# Fitting a nanobody to the acidic and nonpolar faces of a HigA antitoxin

This site asks a binder to cover nonpolar side chains that lie right beside glutamates, and a carboxylate is costly to bury unless new polar partners replace the water it loses. The target is a HigA family addiction module antidote protein from Oxalobacteraceae. All structures and binding effects described here are computed predictions, not laboratory measurements.

Target sequence: MITMHPGEYLSEVYLEPLGMTQSDLAKRLQVDKSSVSRVISGKADLSAEMAVRLSNVFDLSAEAWMEMQATHSLMLARKSFAVVKLFRTQR

Starting nanobody: QVQLQESGGGLVQPGGSLRLSCAASGFTFSKAIMSWVRQAPGEGREWVSYILVASGKTYYADSVKGRFTIARDNVKNTLYLLMDSLKSDDTAVYYCARLTPRNLFDPGNEEGVVWGQGTQVTVSS

The two are predicted to dock like this:
Amino acid sequence: MITMHPGEYLSEVYLEPLGMTQSDLAKRLQVDKSSVSRVISGKADLSAEMAVRLSNVFDLSAEAWMEMQATHSLMLARKSFAVVKLFRTQR
Amino acid sequence: QVQLQESGGGLVQPGGSLRLSCAASGFTFSKAIMSWVRQAPGEGREWVSYILVASGKTYYADSVKGRFTIARDNVKNTLYLLMDSLKSDDTAVYYCARLTPRNLFDPGNEEGVVWGQGTQVTVSS
Repeated sequence: MITMHPGEYLSEVYLEPLGMTQSDLAKRLQVDKSSVSRVISGKADLSAEMAVRLSNVFDLSAEAWMEMQATHSLMLARKSFAVVKLFRTQR
Repeated sequence: QVQLQESGGGLVQPGGSLRLSCAASGFTFSKAIMSWVRQAPGEGREWVSYILVASGKTYYADSVKGRFTIARDNVKNTLYLLMDSLKSDDTAVYYCARLTPRNLFDPGNEEGVVWGQGTQVTVSS
């Protein structure tokens, strides 16, 4: 499956269809708008605290938000990884 | 109440083109997450493409990038899959689906996903 940055997912899957602005979301989450903006733009990772706050607003659990962030972060790390394996993984 | 009706499948030669259509009703198409999924004989389902209809943003499996184009028409509530440069590996039943936000992240969770009946695409010389 194609992995999506959590900020892109939040914006495209929840905000856009609901007509909800970043300001509206920040008010609901009780956080500064800049916190929302940085996650959506990808300038900041989605933190565990933010994941919990999002789970209280939307229908995705905090664990799912954190898993999405981890999956994306690993994808980026793997693209830049060029180290030769010391041991082969048996298939 | 929610209905998806696919059409446009058929037999084509390698290198050929097809356009699949999916007529949607019973939900707000303009806010939906819509997808094409295919299943080859004896295989599991393979995700092909999805579109976030509200923004028009599109996503493709690596196996079809550059050859397939997903599109929507919000006036006709219709989803399309334009398939070019078809190969024998593309032979499958193609399903239109309306996804849920959860399913987009977690494909194993199909609760609330609506499927069409499928349309056969056969690529054979």

Numbering runs sequentially along each chain, without an antibody scheme. Target residues are always labelled as such, and all others belong to the nanobody. Each mutant is made from and compared with the incumbent, the best design so far.

## CDR2 and CDR3 across the site

The first mutant combines Ala54→Asp in CDR2 with Phe105→Ile in CDR3. Ala54 touches target Pro17, while Phe105 lies against target Tyr9, Ala64, Glu67 and Met68. The pair is expected to reduce affinity, so the starting design stays. No reliable binding geometry emerges. Either the added acid near target glutamates or the lost aromatic ring could be responsible.

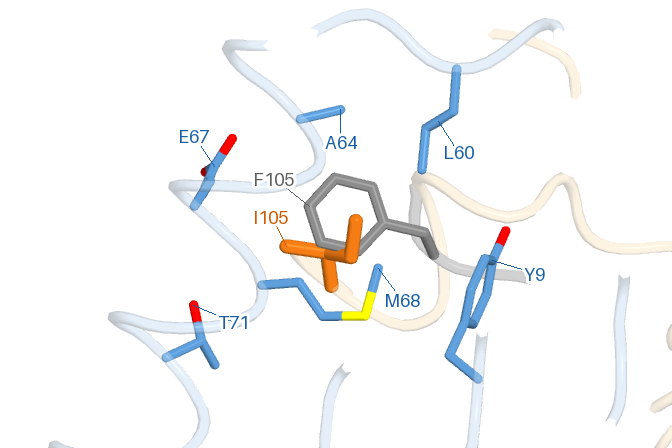
Phe105→Ile near target Tyr9, Ala64 and Met68, with the old side chain gray, the new one orange and target residues blue. The close-ups each come from a single predicted structure, whose polar contacts are dashed; some don't hold up in repeat predictions, and the text doesn't count them.

Ala54→Tyr alone replaces the methyl group beside target Pro17 with a phenol-bearing side chain. This is expected to enhance affinity, and the mutant becomes the incumbent. Tyr54 spreads over target Glu12, Glu16 and Pro17, and the backbone of residues 53 to 55 now hydrogen bonds to target Glu12. The ring plausibly settles the loop around that carboxylate, outweighing CDR3's lost contacts with target Tyr14 and Leu60.

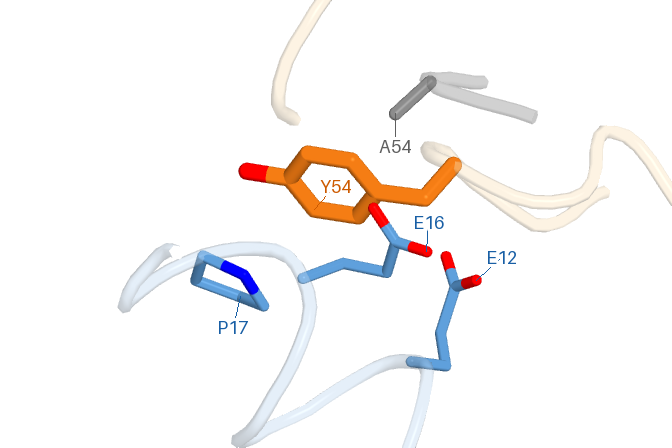
Ala54→Tyr beside target Glu12, Glu16 and Pro17, with the old binder laid onto the new pose.

Ser55→Tyr changes the next CDR2 residue, whose backbone bonds to target Glu12. A large reduction in affinity is expected. The complex cannot be placed with confidence, perhaps because this turn has no room for another ring.

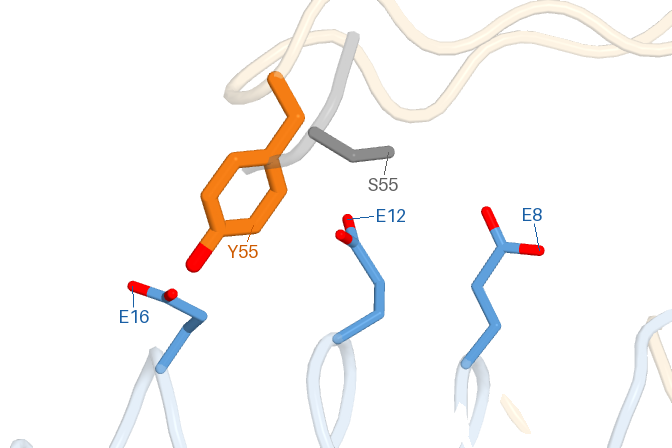
Ser55→Tyr near target Glu8, Glu12 and Glu16, with the mutant laid onto the earlier pose.

In CDR3, Phe105→Tyr comes with Pro107→Phe. The incumbent's Phe105 contacts target Tyr9, Ala64 and Met68, and Pro107 touches target Met1. Together they are expected to enhance affinity, and both are carried forward. Tyr105 keeps those partners and adds target Leu60, while Phe107 rests against target Ile2. Broader nonpolar coverage is a likely reason, though neither replacement can be credited separately.

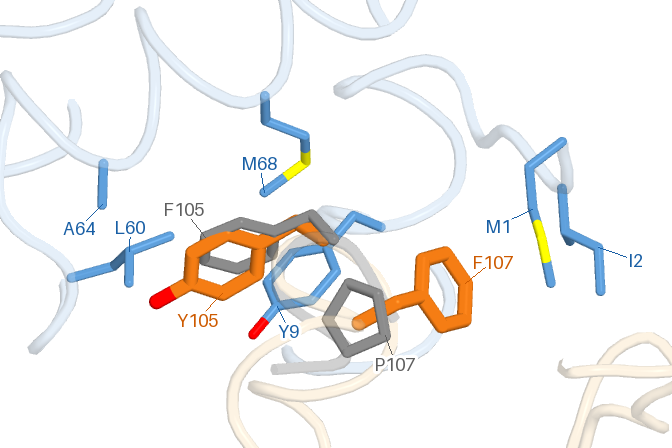
Phe105→Tyr and Pro107→Phe with target Met1, Ile2, Tyr9, Leu60, Ala64 and Met68.

## The CDR2 tip and the acidic helix

Tyr54→His puts a different ring at the position covering target Glu12, Glu16 and Pro17. It is expected to reduce affinity sharply. There is no dependable pose to inspect, but the smaller, more polar imidazole may cover this stretch of helix poorly.

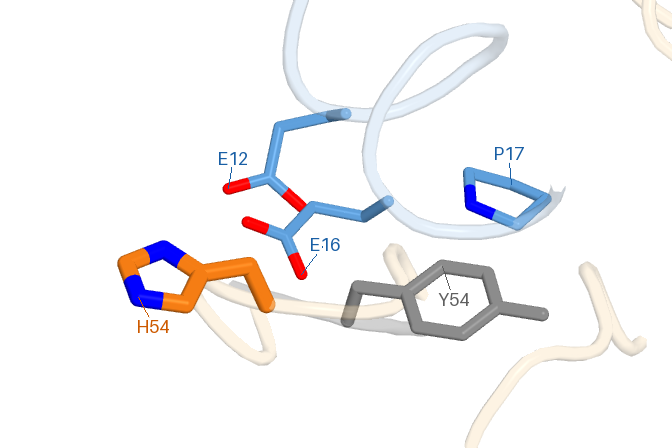
Tyr54→His beside target Glu12, Glu16 and Pro17.

Val53→Arg and Tyr54→Ser alter neighbors that both bond to target Glu12 through their backbone. Expected affinity falls steeply, and the binding mode becomes uncertain. A positive charge near an acidic surface apparently cannot make up for the missing ring, and the arginine might do harm of its own.

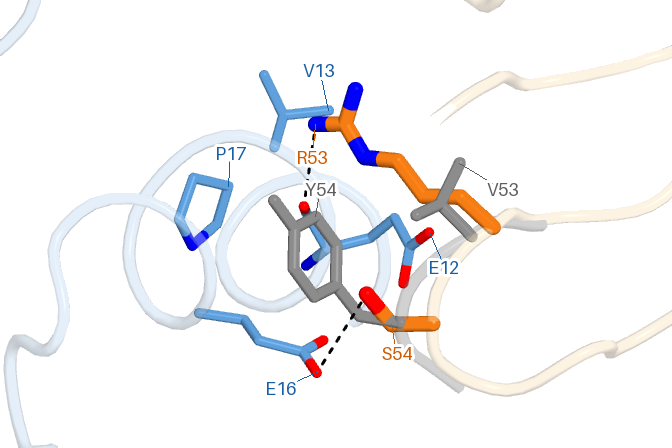
Val53→Arg and Tyr54→Ser near target Glu12, Val13, Glu16 and Pro17.

Another mutant pairs Tyr54→Ser with Tyr105→Phe, removing the ring on the acidic helix and the hydroxyl of the residue touching target Tyr9, Leu60, Ala64 and Met68. The combination is expected to reduce affinity greatly and yields no trustworthy pose. Phe105 was compatible with earlier incumbents, so suspicion falls mainly on Ser54.

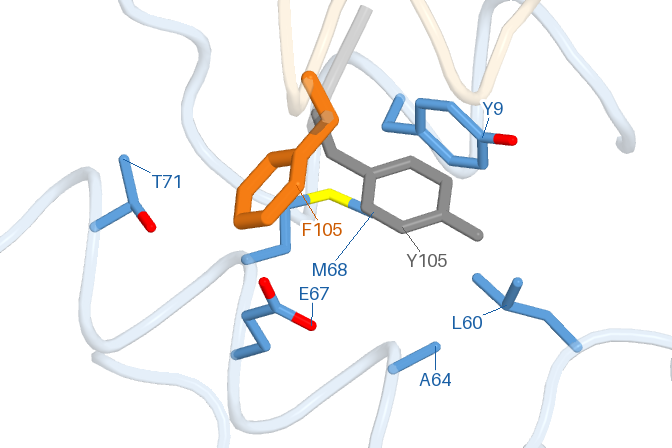
Tyr105→Phe near target Tyr9, Leu60, Ala64 and Met68, with the mutant laid onto the earlier pose.

Tyr54→Ser next appears with Arg102→Leu, at a CDR3 position that only grazes target Tyr9. Much weaker binding is predicted. The nanobody shifts, Ser54 retains only target Pro17, and Leu102 just brushes target Leu60. Leu52 loses target Glu8, and Tyr105 loses target Tyr9. Lys65 moves away from the like charge of target Lys79, but that relief seems too small to offset the lost packing.

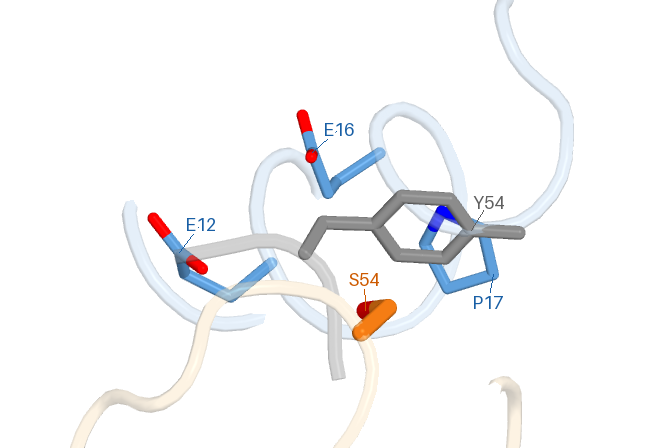
Tyr54→Ser beside target Glu12, Glu16 and Pro17, with the old binder laid onto the new pose.

## The target's N-terminal patch and adjoining helix

Leu104→Tyr enlarges a CDR3 side chain seated against target Met4 and Tyr9. The replacement is expected to reduce affinity substantially. Tyr104 keeps both partners and reaches target Ile2, but Tyr50 loses target Met4, and Tyr59 loses target Ile2 and Met4. The ring probably gains its contact by crowding out CDR2.

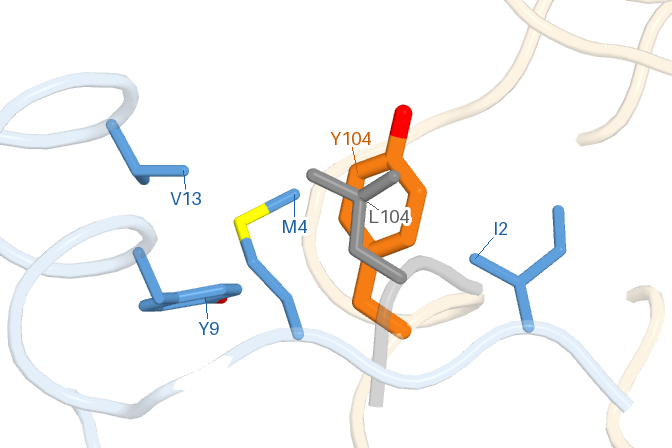
Leu104→Tyr among target Ile2, Met4, Tyr9 and Val13.

Leu104→Phe is combined with Leu52→Ile in CDR2, where Leu52 touches target Met4, Glu8 and Glu12. A large loss of affinity is expected. In a shifted pose, Phe104 adds target Ile2, Thr3 and Met68, while Ile52 keeps only target Glu12. Tyr50 and Ser55 gain hydrogen bonds, but Val53 and Tyr54 lose their backbone bonds to target Glu12. The new contacts appear to be a poor trade for the original CDR2 fit.

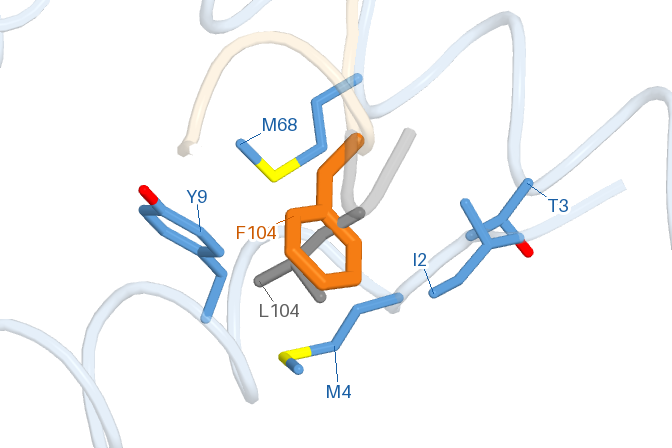
Leu104→Phe among target Ile2, Thr3, Met4, Tyr9 and Met68, with the old binder laid onto the new pose.

Tyr54→Thr and Tyr59→Asn exchange CDR2 rings for small polar groups. Tyr54 covers the acidic helix, while Tyr59 touches target Ile2 and Met4 and hydrogen bonds to target Glu8. This mutant is expected to reduce affinity severely. Its pose is unresolved, possibly because neither shorter side chain reaches all the old partners.

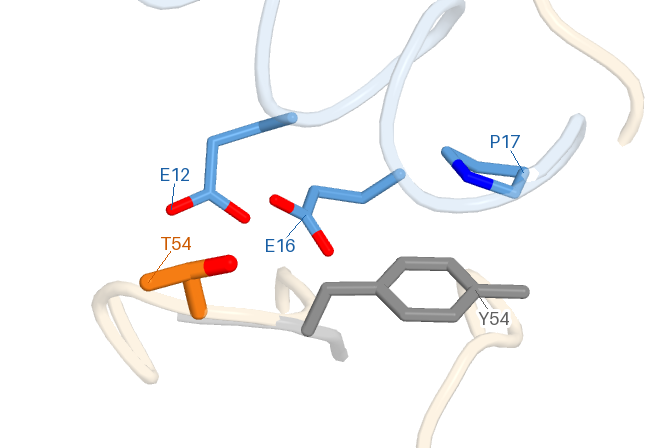
Tyr54→Thr beside target Glu12, Glu16 and Pro17.

Leu52→Ile with Tyr54→Asn changes side chains that both lie against target Glu12. Predicted affinity drops far below the incumbent's, with no convincing placement. Loss of Tyr54 could be enough, although branching closer to the backbone at position 52 may also disturb the loop.

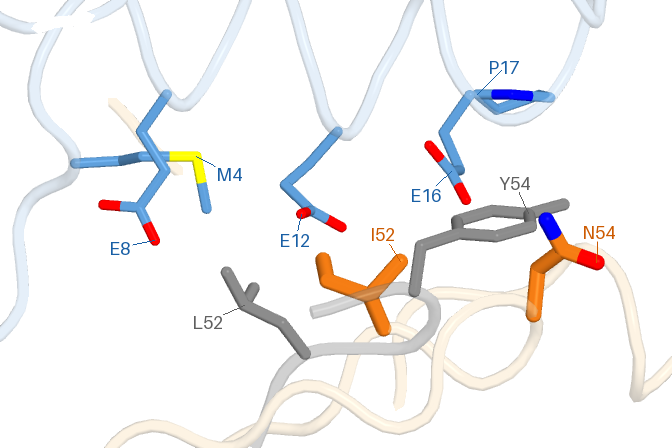
Leu52→Ile and Tyr54→Asn with target Met4, Glu8, Glu12, Glu16 and Pro17.

Arg102→Val and Phe107→Asp replace a marginal contact with target Tyr9 and a ring resting on target Ile2, respectively. They are expected to reduce affinity markedly. Neither new residue holds a stable contact with the target. Aspartate is a poor partner for isoleucine, which may explain much of the loss.

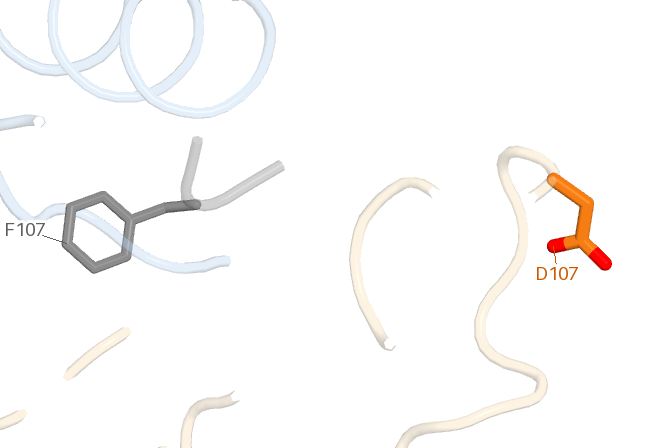
Phe107→Asp with the old binder laid onto the new pose and no target residue close enough to draw.

Lys57→Tyr accompanies Phe107→Asn. Lys57 in CDR2 forms a salt bridge with target Glu8, and Phe107 covers target Ile2. Here the expected reduction in affinity is large, and no pose is reliable. Giving up charge pairing and nonpolar contact together is a plausible cause, but their shares are unknown.

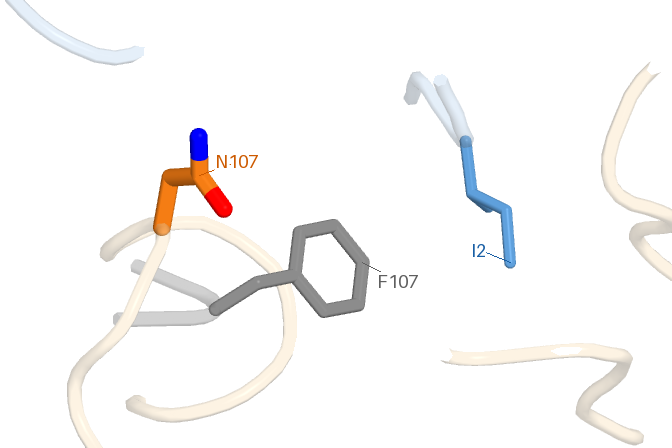
Phe107→Asn near target Ile2, with the mutant laid onto the earlier pose.

Leu104→Phe now comes alone, at the contact with target Met4 and Tyr9. It is expected to reduce affinity strongly, even with Leu52 intact. The geometry is uncertain, but the results for both phenylalanine and tyrosine suggest that this space suits leucine better than an aromatic ring.

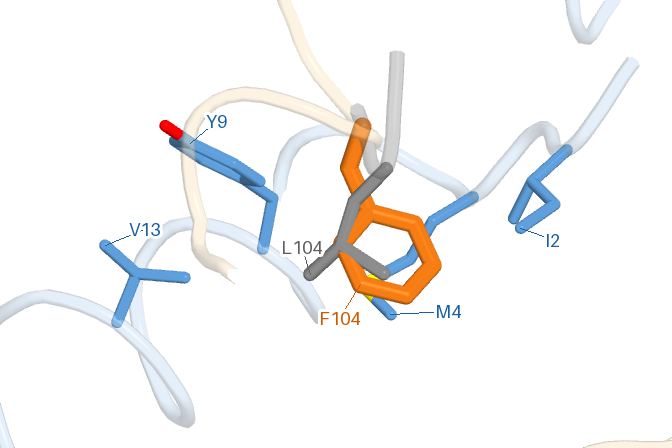
Leu104→Phe among target Ile2, Met4, Tyr9 and Val13.

## Around target Glu12

Tyr54→Ala returns the position over target Glu12, Glu16 and Pro17 to its starting residue. This is expected to reduce affinity by a wide margin. Ala54 keeps the backbone bond and touches target Glu16, but the pose shifts. Despite some new contacts elsewhere, Val53 loses its bond to target Glu12, Leu52 loses target Glu8, and Tyr50 loses target Met4. The tyrosine thus seems to position much of CDR2.

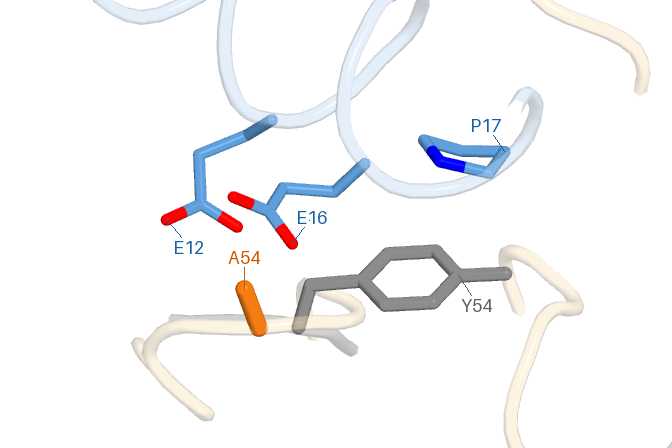
Tyr54→Ala beside target Glu12, Glu16 and Pro17, with the old binder laid onto the new pose.

Ile33→Trp in CDR1 is paired with Tyr50→Ile in CDR2. Ile33 has no consistent target contact, while Tyr50 touches target Ile2 and Met4. The pair is expected to enhance affinity, and both replacements are kept. Trp33 hydrogen bonds to target Glu12 and lies against it and target Val13, while Ile50 retains only target Ile2. An indole offers both a donor and a broad nonpolar face, which likely suits this mixed surface. The smaller Ile50 may make room for it, but neither replacement is tested alone.

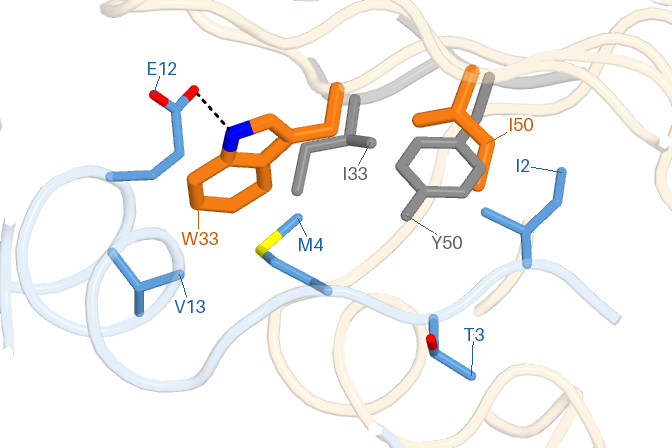
Ile33→Trp and Tyr50→Ile with target Ile2, Thr3, Met4, Glu12 and Val13.

## The interface as a whole

The best design overall carries Ile33→Trp, Tyr50→Ile, Ala54→Tyr, Phe105→Tyr and Pro107→Phe. Together these are expected to enhance affinity greatly over the start, although confidence in the modelled interface is only moderate.

Final nanobody: QVQLQESGGGLVQPGGSLRLSCAASGFTFSKAWMSWVRQAPGEGREWVSIILVYSGKTYYADSVKGRFTIARDNVKNTLYLLMDSLKSDDTAVYYCARLTPRNLYDFGNEEGVVWGQGTQVTVSS

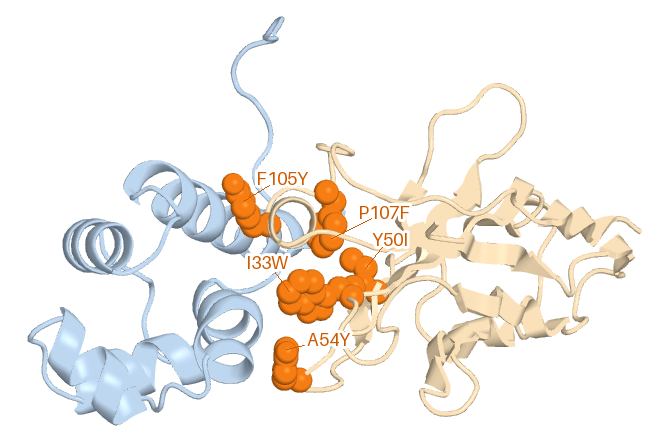
The final complex, with the target pale blue, the binder pale orange and side chains that differ from the start as orange spheres.

On the acidic helix, the predictions favor polar partners surrounded by close packing. Target Glu12 takes hydrogen bonds from Trp33 and the backbone of residues 53 to 55, with Leu52 alongside and Tyr54 reaching across to target Pro17. Target Glu8 pairs with the positive charge of Lys57 and hydrogen bonds to Tyr59.

On the nonpolar surfaces, they favor side chains matched to the available space: leucine at 104 against target Met4 and Tyr9, an aromatic ring at 105 over target Tyr9, Leu60, Ala64 and Met68, and hydrophobic residues at 50 and 107 around target Ile2. Pro101 adds a backbone hydrogen bond to target Tyr9.

The clearest things to avoid are smaller substitutes for Tyr54, tyrosine at 55 and aromatic rings at 104. Small polar residues at 107 and replacements of Leu52, Lys57 or Tyr59 also look unfavorable, though that evidence comes only from paired changes. Added bulk is favored where it preserves the predicted fit of CDR2 against the target.